# Mutating an antibody Fv against a START-like domain-containing protein

The target is a START-like domain-containing protein: MSDKKKFNLEYEIKSSPRILYSFISEANGLNQWFADKVVYRDQTFTFTWDDEEQKAKLLAAKENKFVRFRWLDDEPQYYFEMEIVQDELTNDVALNITDFATEDTIAERKLIWDNQIDYLFGVIGA

The starting Fv, numbered sequentially along each chain (H: marks heavy, L: light, and target residues have no prefix): VH: QVQLVQSGAEVKKPGASVKVSCKASGYTITKSYMNWVRQAPRQGLEWMGMIKPEDGKTRYAQKFKDRVTMTRDTSTSTVYMELSSLRSEDTAVYYCARALFPMGLGKTDYWGQGTLVTVSS VL: DIVMTQTPLSLSVTPGQPASISCRSSESLANKRGILNFYWYLHKPGQPPQLLIYLGFLRFSGVPDRFSGSGSGTDFTLKISRVEAEDVGVYYCMQSLKRPYTFGGGTKVEIK

A model of the two together, with the target as the first chain:
């Protein structure tokens, strides 16, 4: 039984909430940055990296606000979430990540998110 | 505590087959992959392939594709590597090694103790 | 196949002194998302190989901070700031960007 800790990351994104939501909630959007191939069927996303699949169940979503997932091989208390937050004063948009990792793998998981979000920046900003 | 315990050393004649076992403990094998890597005397490490115990899917290095078979038994938390049509150049220590692919990024972290297979006439 | 070239082949170090091991790959080991698919292993006599550094520079759980990894696309370095008796063994670099996964030829580290 792994003992995972919750952690949060925040990234400023130059996009509208509606456009960003399509990239984090839909197979076609996630396919452009998150994985090499993405298929959605029966509330389950199948992500493919280098011909290896990893599946996550869609737990919850709210249009233009957030999506929450659980890896099928994870215990029920764990999840990862992408939340869209817009600053009321500046209209700046941020993507907040909530994820879980063991204490000795949090740095690994942050590295992965940093690089994935960098890829998202390139896709959206272009 | 992750531990991989392999079957004991074997002596085989050319043309025979060998089946090496790797019993895992301290984690759930269906949540990971297993690599097989060998090291011939005075040579480096050589990747042979991998198995996903959850569904039995395999990826073999082209060099071994026609001679290697990797299988698993999830009820005993054990993976197997069988190498057929053995030659003297197959004499090596054979290792199983656990691989994780968090968000598609591989990490081969824990290795078994190794199994010496000697192929001699 | 991606060729991994390690130098030196062997290294004899006075206890407490630093050591440096180099590995060069025949092509970049950064994936399309910029993450290095590069690893360092230590194979001590009589023990299974153990992971030291993964993704180019992350220390695996339990690895002392005297070990550090650095590098870019094709050129990687493992440094040991102060070599101890327990660091004796053969060090291997490895790539997992493309199958078949390949290893460097090894660097034997000894205490003089």
């Amino acid at each position: 039984m792994s003992d995972k800790k919750k952690f949060n990351l925040e990234y400023e994104i130059k996009s509208s909430p509606r456009i960003l939501y399509s990239f984090i909630s839909e197979a076609n959007g996630l396919n452009q940055w998150f994985a090499d191939k993405v298929v959605y069927r029966d509330q389950t996303f199948t992500f493919t990296w280098d011909d290896e699949e990893q599946k996550a169940k869609l737990l919850a979503a709210k249009e233009n606000k957030f999506v929450r997932f659980r890896w099928l091989d994870d215990e029920p208390q764990y999840y990862f979430e992408m939340e869209i937050v817009q600053d009321e004063l500046t209209n700046d948009v941020a993507l907040n990540i909530t994820d879980f990792a063991t204490e000795d793998t949090i740095a690994e998981r942050k590295l992965i998110w940093d690089n994935q979000i960098d890829y998202l920046f390139g896709v959206i900003g272009a | 505590q992750v531990q991989l315990v392999q079957s004991g050393a074997e002596v085989k004649k050319p043309g025979a087959s060998v089946k090496v076992s790797c019993k895992a403990s301290g984690y759930t094998i269906t949540k990971s992959y297993m690599n097989w890597v060998r090291q011939a005397p005075r040579q480096g490490l050589e990747w042979m392939g991998m198995i996903k115990p959850e569904d039995g899917k395999t990826r073999y290095a082209q060099k071994f594709k026609d001679r290697v078979t990797m299988t698993r038994d999830t009820s005993t938390s054990t993976v197997y590597m069988e190498l057929s049509s053995l030659r003297s150049e197959d004499t090596a220590v054979y290792y199983c090694a656990r691989a994780l692919f968090p968000m598609g990024l591989g990490k081969t972290d824990y290795w078994g103790q190794g199994t010496l297979v000697t192929v001699s006439s | 196949d991606i060729v991994m070239t390690q130098t030196p082949l062997s290294l004899s170090v006075t206890p407490g002194q630093p050591a440096s091991i180099s590995c060069r790959s025949s092509e970049s080991l950064a994936n399309k998302r910029g993450i290095l698919n590069f690893y360092w292993y230590l194979h001590k006599p009589g023990q299974p190989p153990q992971l030291l550094i993964y993704l180019g520079f992350l220390r695996f759980s339990g690895v002392p901070d005297r070990f550090s990894g650095s590098g870019s696309g094709t050129d990687f370095t493992l440094k040991i700031s102060r070599v101890e008796a327990e660091d004796v063994g053969v060090y291997y670099c490895m790539q997992s960007l493309k199958r078949p996964y390949t290893f460097g030829g090894g660097t034997k580290v000894e205490i003089k």

All structures and outcomes below come from a structural model, so they are plausible predictions that no measurement has checked.

## 1. L:K32->Y and L:Y54->W

In the starting design, our first parent, L:K32 forms a salt bridge with D36, while framework residue L:Y54 rests against E108 and hydrogen-bonds to it. Computed binding drops sharply, and the parent stays.

The mutant cannot be placed reliably on the target. Losing either polar interaction with an acidic side chain could be responsible.

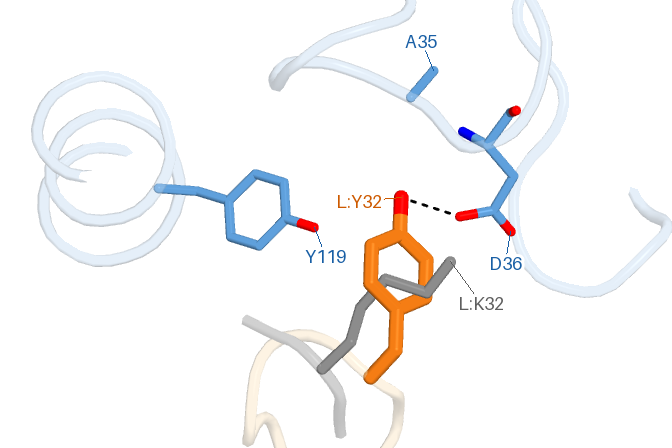
L:K32->Y near A35, D36 and Y119, with the old side chain gray, the new one orange and target residues blue. These views use one predicted model apiece and draw its polar contacts as dashes; the text goes by what most predictions agree on, which may be fewer bonds.

## 2. H:R59->K, L:K32->R and L:R99->K

All three residues form salt bridges: H:R59 with E52, L:K32 with D36, and L:R99 with D51 and E52. H:R59 also hydrogen-bonds to the D51 backbone. The calculation strongly disfavors the mutant, which is dropped.

H:K59 makes no lasting contact, and L:K99 holds only E52. L:R32 keeps D36 and bonds to the N31 and A35 backbones, but light-chain hydrogen bonds to Q116 and D104 disappear. Every charge is preserved, so reach and geometry probably matter too.

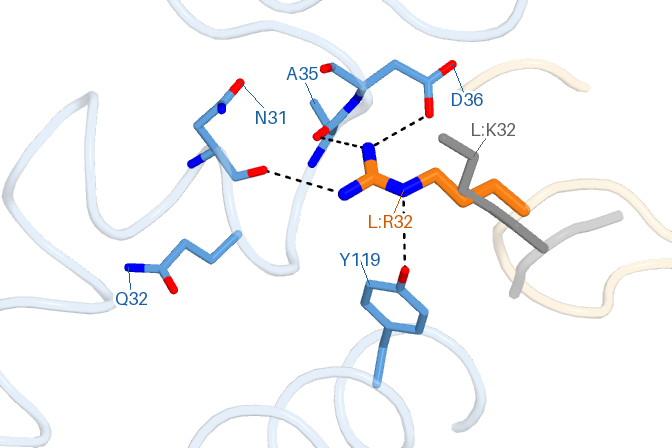
L:K32->R beside N31, A35 and D36.

## 3. H:K31->D and H:M103->E

H:K31 touches D73 and bonds to its backbone. H:M103, in CDR-H3, sits among F34, W49, W71, I112 and W113, with its backbone bonded to Q54. The modelled interaction gets much weaker, so neither mutation is kept.

No dependable pose emerges. Burying glutamate in a hydrophobic pocket is probably costly, and aspartate beside D73 may add repulsion.

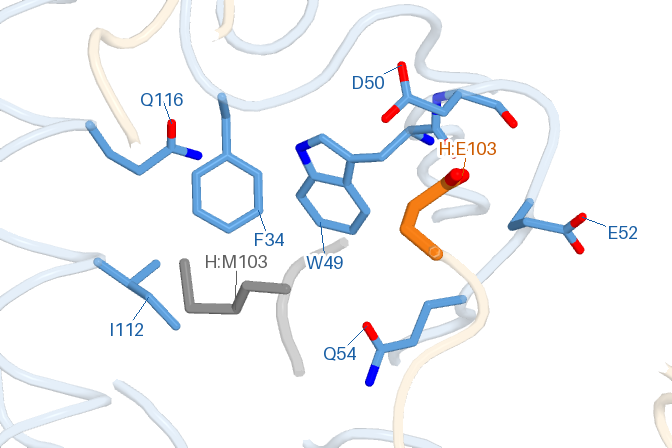
H:M103->E laid onto the parent's pose, among F34, W49, Q54 and I112.

## 4. H:K31->Y, H:P102->I and L:L58->Q

H:K31 in CDR-H1 contacts D73, H:P102 in CDR-H3 only grazes Q54, E108, R109 and I112, and L:L58 in CDR-L2 leans on E108. Computed binding goes up, and this mutant becomes the parent.

H:Y31 lies along D73, D74 and E75, H:I102 meets R109, and L:Q58 shifts to L111. Nearby, L:L55 gains I112 while L:F57 loses L111. Fuller surface coverage may explain the gain, but no single mutation can be credited.

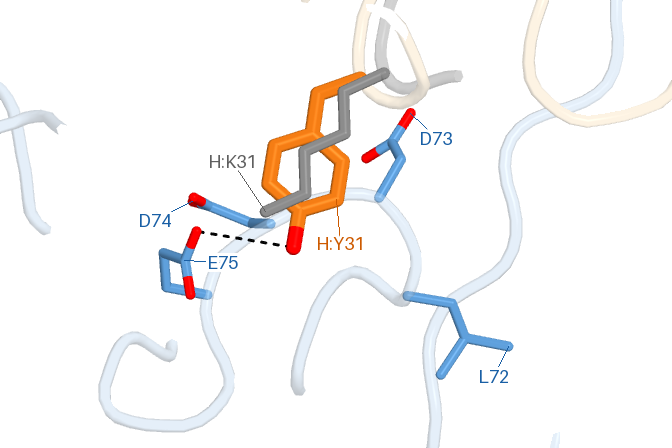
H:K31->Y against the target loop from L72 to E75.

## 5. H:I102->T and L:S61->G

H:I102 rests on R109, and L:S61 in CDR-L2 makes only marginal contact with D104. The calculation shows no clear preference, and the parent is retained.

H:T102 touches R109 and I112, while L:G61 has no stable partner. Threonine, branched like isoleucine, seems an adequate substitute, and the light contact with D104 appears to contribute little.

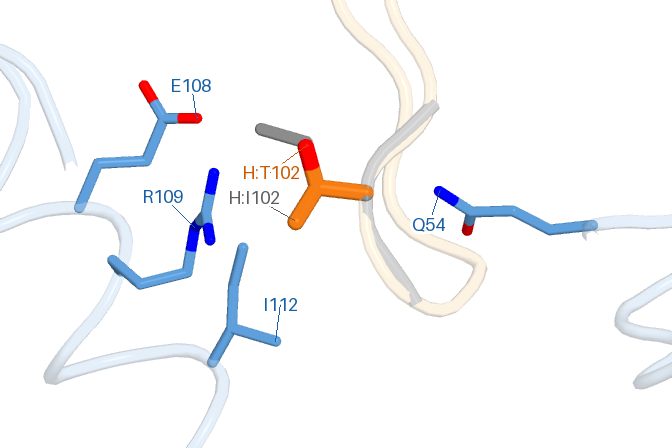
H:I102->T with Q54, E108, R109 and I112.

## 6. H:G104->R and L:R99->H

H:G104 in CDR-H3 skims W49 and D50, and L:R99 in CDR-L3 pairs with E52. Computed binding falls steeply, and the mutant is set aside.

The model finds no trustworthy arrangement for the complex. Arginine may crowd a spot suited to glycine, and the shorter, mostly neutral histidine would be a poor partner for E52.

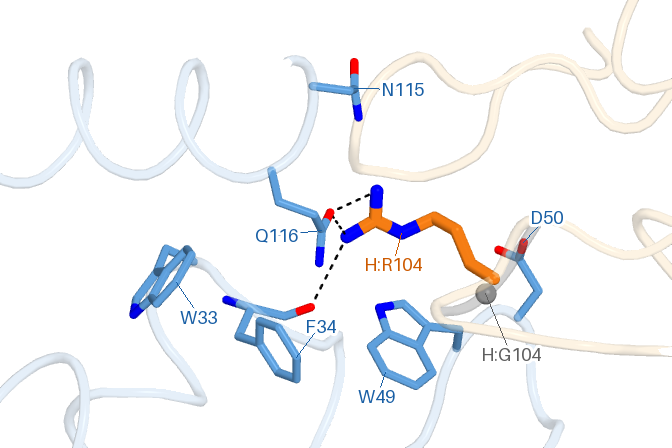
H:G104->R near F34, W49, D50 and Q116.

## 7. H:I102->H and L:Q58->L

H:I102 contacts R109, and L:Q58, here reverting to the starting leucine, contacts L111. The modelled interaction gets much stronger, and both mutations are carried forward.

H:H102 hydrogen-bonds to Q54 and R109 while lying against W71 and R109. L:L58 returns to E108, H:M103 adds Q116, and L:L55 loses I112. A ring that can also hydrogen-bond plausibly suits this partly aromatic, partly polar site, although the restored leucine may share the credit.

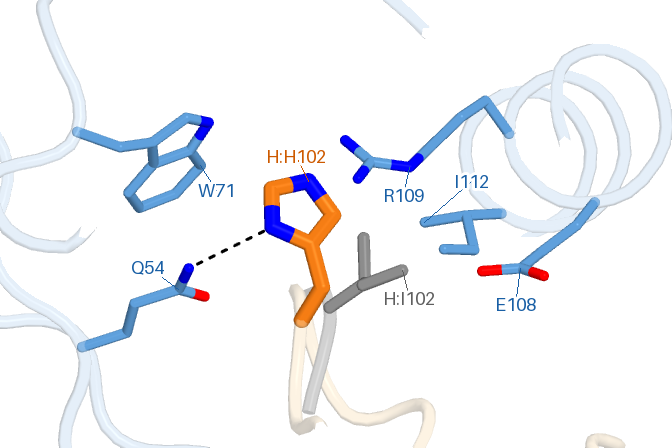
H:I102->H among Q54, W71 and R109.

## 8. H:R59->Y and L:S61->R

H:R59 in CDR-H2 holds E52 by a salt bridge and the D51 backbone by a hydrogen bond. L:S61 hydrogen-bonds to D104. Computed binding is essentially unchanged, so the parent stays.

H:Y59 disengages and H:K52 loses its bond to the E53 backbone, while L:R61 forms a salt bridge with D104. Gain and loss may cancel, or neither position may matter much.

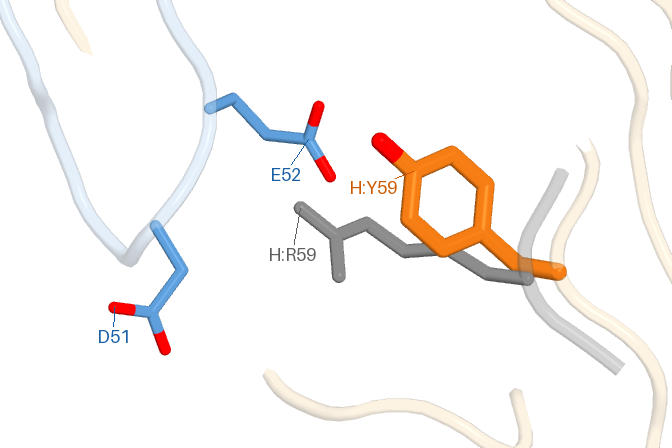
H:R59->Y beside D51 and E52.

## 9. H:Y31->A and L:L55->V

H:Y31 covers D73, D74 and E75, whereas L:L55 in CDR-L2 just brushes L111. The modelled interaction holds about steady, and the mutations are not adopted.

H:A31 reaches only D73, but L:V55 and L:I35 now settle against L111. Either this compensates, or the tyrosine's broad contact is worth less than it looks.

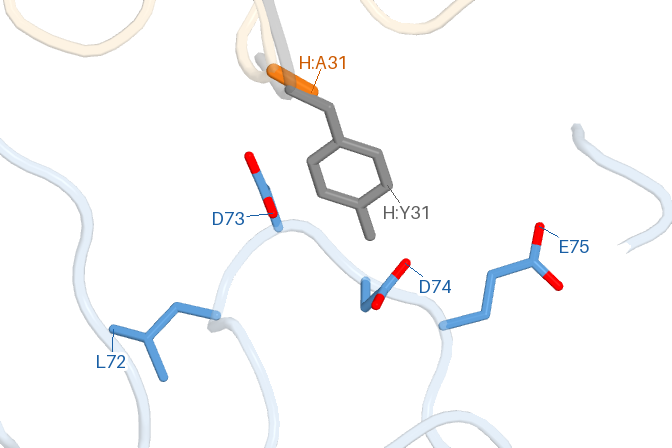
H:Y31->A with L72, D73, D74 and E75.

## 10. H:F101->N and L:K32->S

H:F101 in CDR-H3 lies against W49 and E52, and L:K32 in CDR-L1 pairs with D36. This combination is heavily disfavored by the calculation and is discarded.

H:N101 bonds to the W49 backbone, and L:S32 scarcely reaches D36 or Y119. Polar links from H:Y33 and H:R59 to E52, and from H:K52 to E53, also vanish. The phenyl ring may support that network, though the lost D36 salt bridge could matter as much.

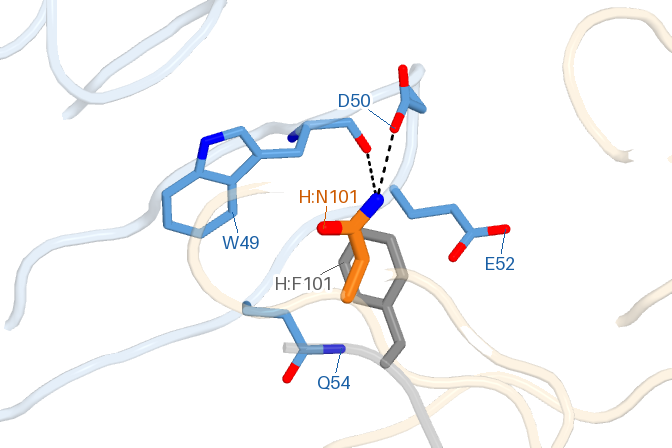
H:F101->N near W49, D50, E52 and Q54.

## 11. H:M50->H and H:M103->W

H:M50 in CDR-H2 lightly touches E52, and H:M103 fills the hydrophobic pocket. Computed binding goes down, leaving the parent in place.

H:H50 stays marginal, and H:W103 meets the same residues as methionine did. Elsewhere, L:I35 gains I112 and L:K32 sits less closely on D36. These contacts do not clearly explain the decline, but a rigid indole may fit less comfortably than flexible methionine.

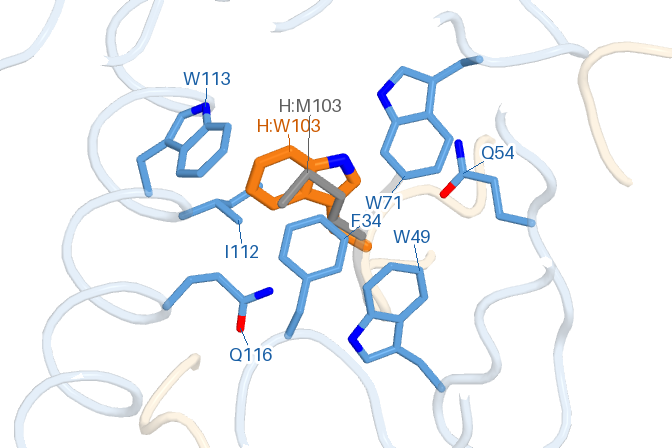
H:M103->W among F34, W49, W71, I112 and W113.

## 12. H:Y31->N and H:G104->Y

H:Y31 spans D73 to E75, and H:G104 sits at the fringe of W49 and D50. The modelled interaction weakens greatly, and the parent is kept.

H:N31 retains only D73. H:Y104 presses on W49 and Q116 and bonds to the I112 backbone, but H:H102 loses its Q54 bond and H:M103 loses W113. Since mutant 9 tolerates a small residue at H:31, the likelier cause is bulk at H:104 displacing its neighbors.

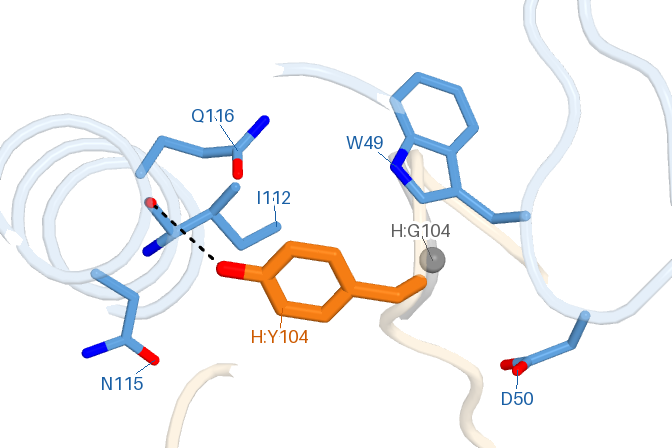
H:G104->Y with W49, D50, I112 and Q116.

## 13. L:N31->Y and L:R33->K

In CDR-L1, L:N31 hydrogen-bonds to D50. L:R33 pairs with D36, bonds to Q116 and the W33 backbone, and touches A35 and Y119. The calculation rates mutant and parent about equally, and the parent continues.

L:Y31 only grazes W49 and D50. L:K33 finds a salt bridge with D118 and bonds through its backbone to N115, while L:K32 gains Y119. These alternative partners may offset the losses.

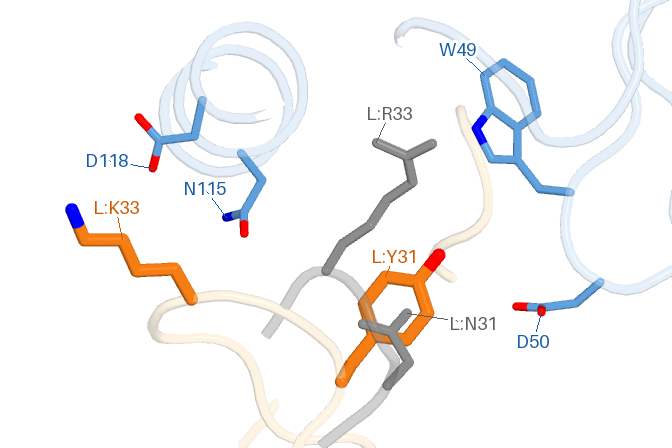
L:R33->K and L:N31->Y near W49, D50, N115 and D118, with the parent laid onto the mutant's pose.

## 14. H:F101->N and L:L29->V

H:F101 contacts W49 and E52, while L:L29 in CDR-L1 has no persistent target partner. Computed binding goes far down, and neither mutation is kept.

H:N101 bonds to the W49 backbone and still touches E52, but H:Y33 switches its hydrogen bond from E52 to the E53 backbone, and H:Y31 trades D74 and E75 for L72. A new salt bridge joins H:K52 to E53. Together with mutant 10, this suggests the ring organizes the surrounding contacts, though an indirect effect of L:V29 remains possible.

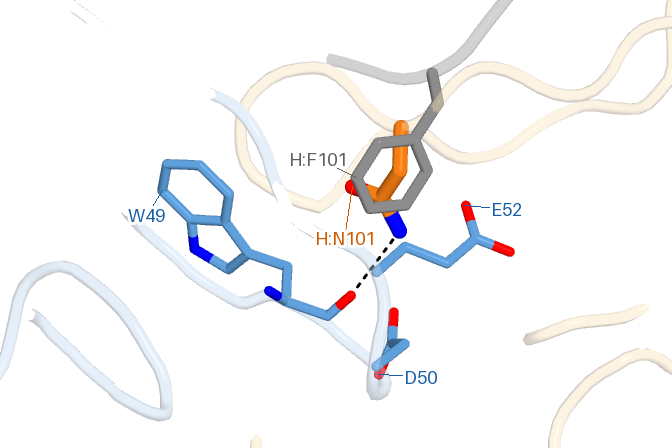
H:F101->N beside W49, D50 and E52.

## 15. H:L105->V and H:G106->F

In CDR-H3, H:L105 leans on E108 and I112, and H:G106 makes no consistent contact. The calculation favors the mutant, which becomes the parent.

H:V105 largely withdraws, while H:F106 lies against E52. H:F101 gains Q54, L:I35 gains I112 and L:L58 gains L111. The ring may add useful surface while valine lets the light chain settle, but their effects cannot be separated.

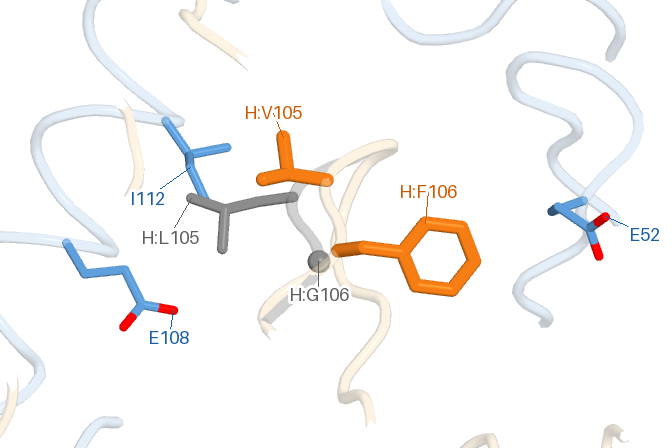
H:L105->V and H:G106->F with E52, E108 and I112.

## What this target wants from a binder

Mutant 15 is the best design overall, with predicted binding far stronger than the start's. It carries H:K31->Y, H:P102->H, H:L105->V and H:G106->F.

Its sequence is: VH: QVQLVQSGAEVKKPGASVKVSCKASGYTITYSYMNWVRQAPRQGLEWMGMIKPEDGKTRYAQKFKDRVTMTRDTSTSTVYMELSSLRSEDTAVYYCARALFHMGVFKTDYWGQGTLVTVSS VL: DIVMTQTPLSLSVTPGQPASISCRSSESLANKRGILNFYWYLHKPGQPPQLLIYLGFLRFSGVPDRFSGSGSGTDFTLKISRVEAEDVGVYYCMQSLKRPYTFGGGTKVEIK

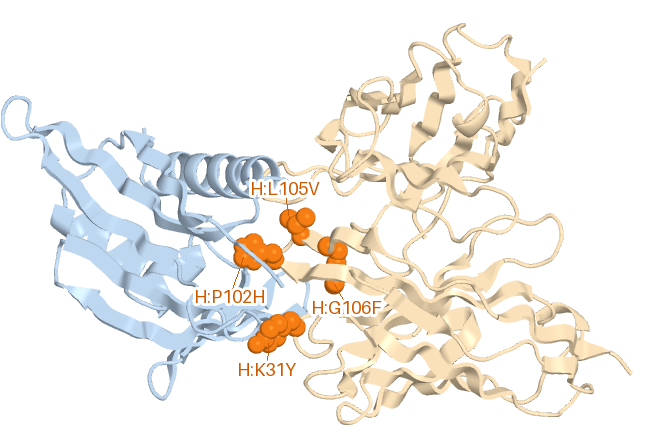
The final complex, with the target pale blue, the binder pale orange and side chains that differ from the start as orange spheres.

The predictions favor an interface centered on CDR-H3: an aromatic ring at H:101 against W49 and E52, a hydrogen-bonding ring at H:102 among Q54, W71 and R109, flexible, hydrophobic methionine in the pocket at H:103, and glycine at H:104. Valine at H:105 and phenylalanine at H:106 are favored as a pair.

Around this core, the favored design matches acidic residues with basic ones: L:K32 with D36, H:R59 and L:R99 with E52, and the untested H:K107 with E108. Positions H:31, L:33 and L:61 appear more tolerant, and the H:R59 bridge can be given up when L:61 gains one.

Every mutant combines changes, so advice on single positions is inferred. With that caution, the predictions argue against charge or extra bulk at H:103, large side chains at H:104, removing the ring at H:101, and replacing L:K32 or L:R99, even with another positive residue.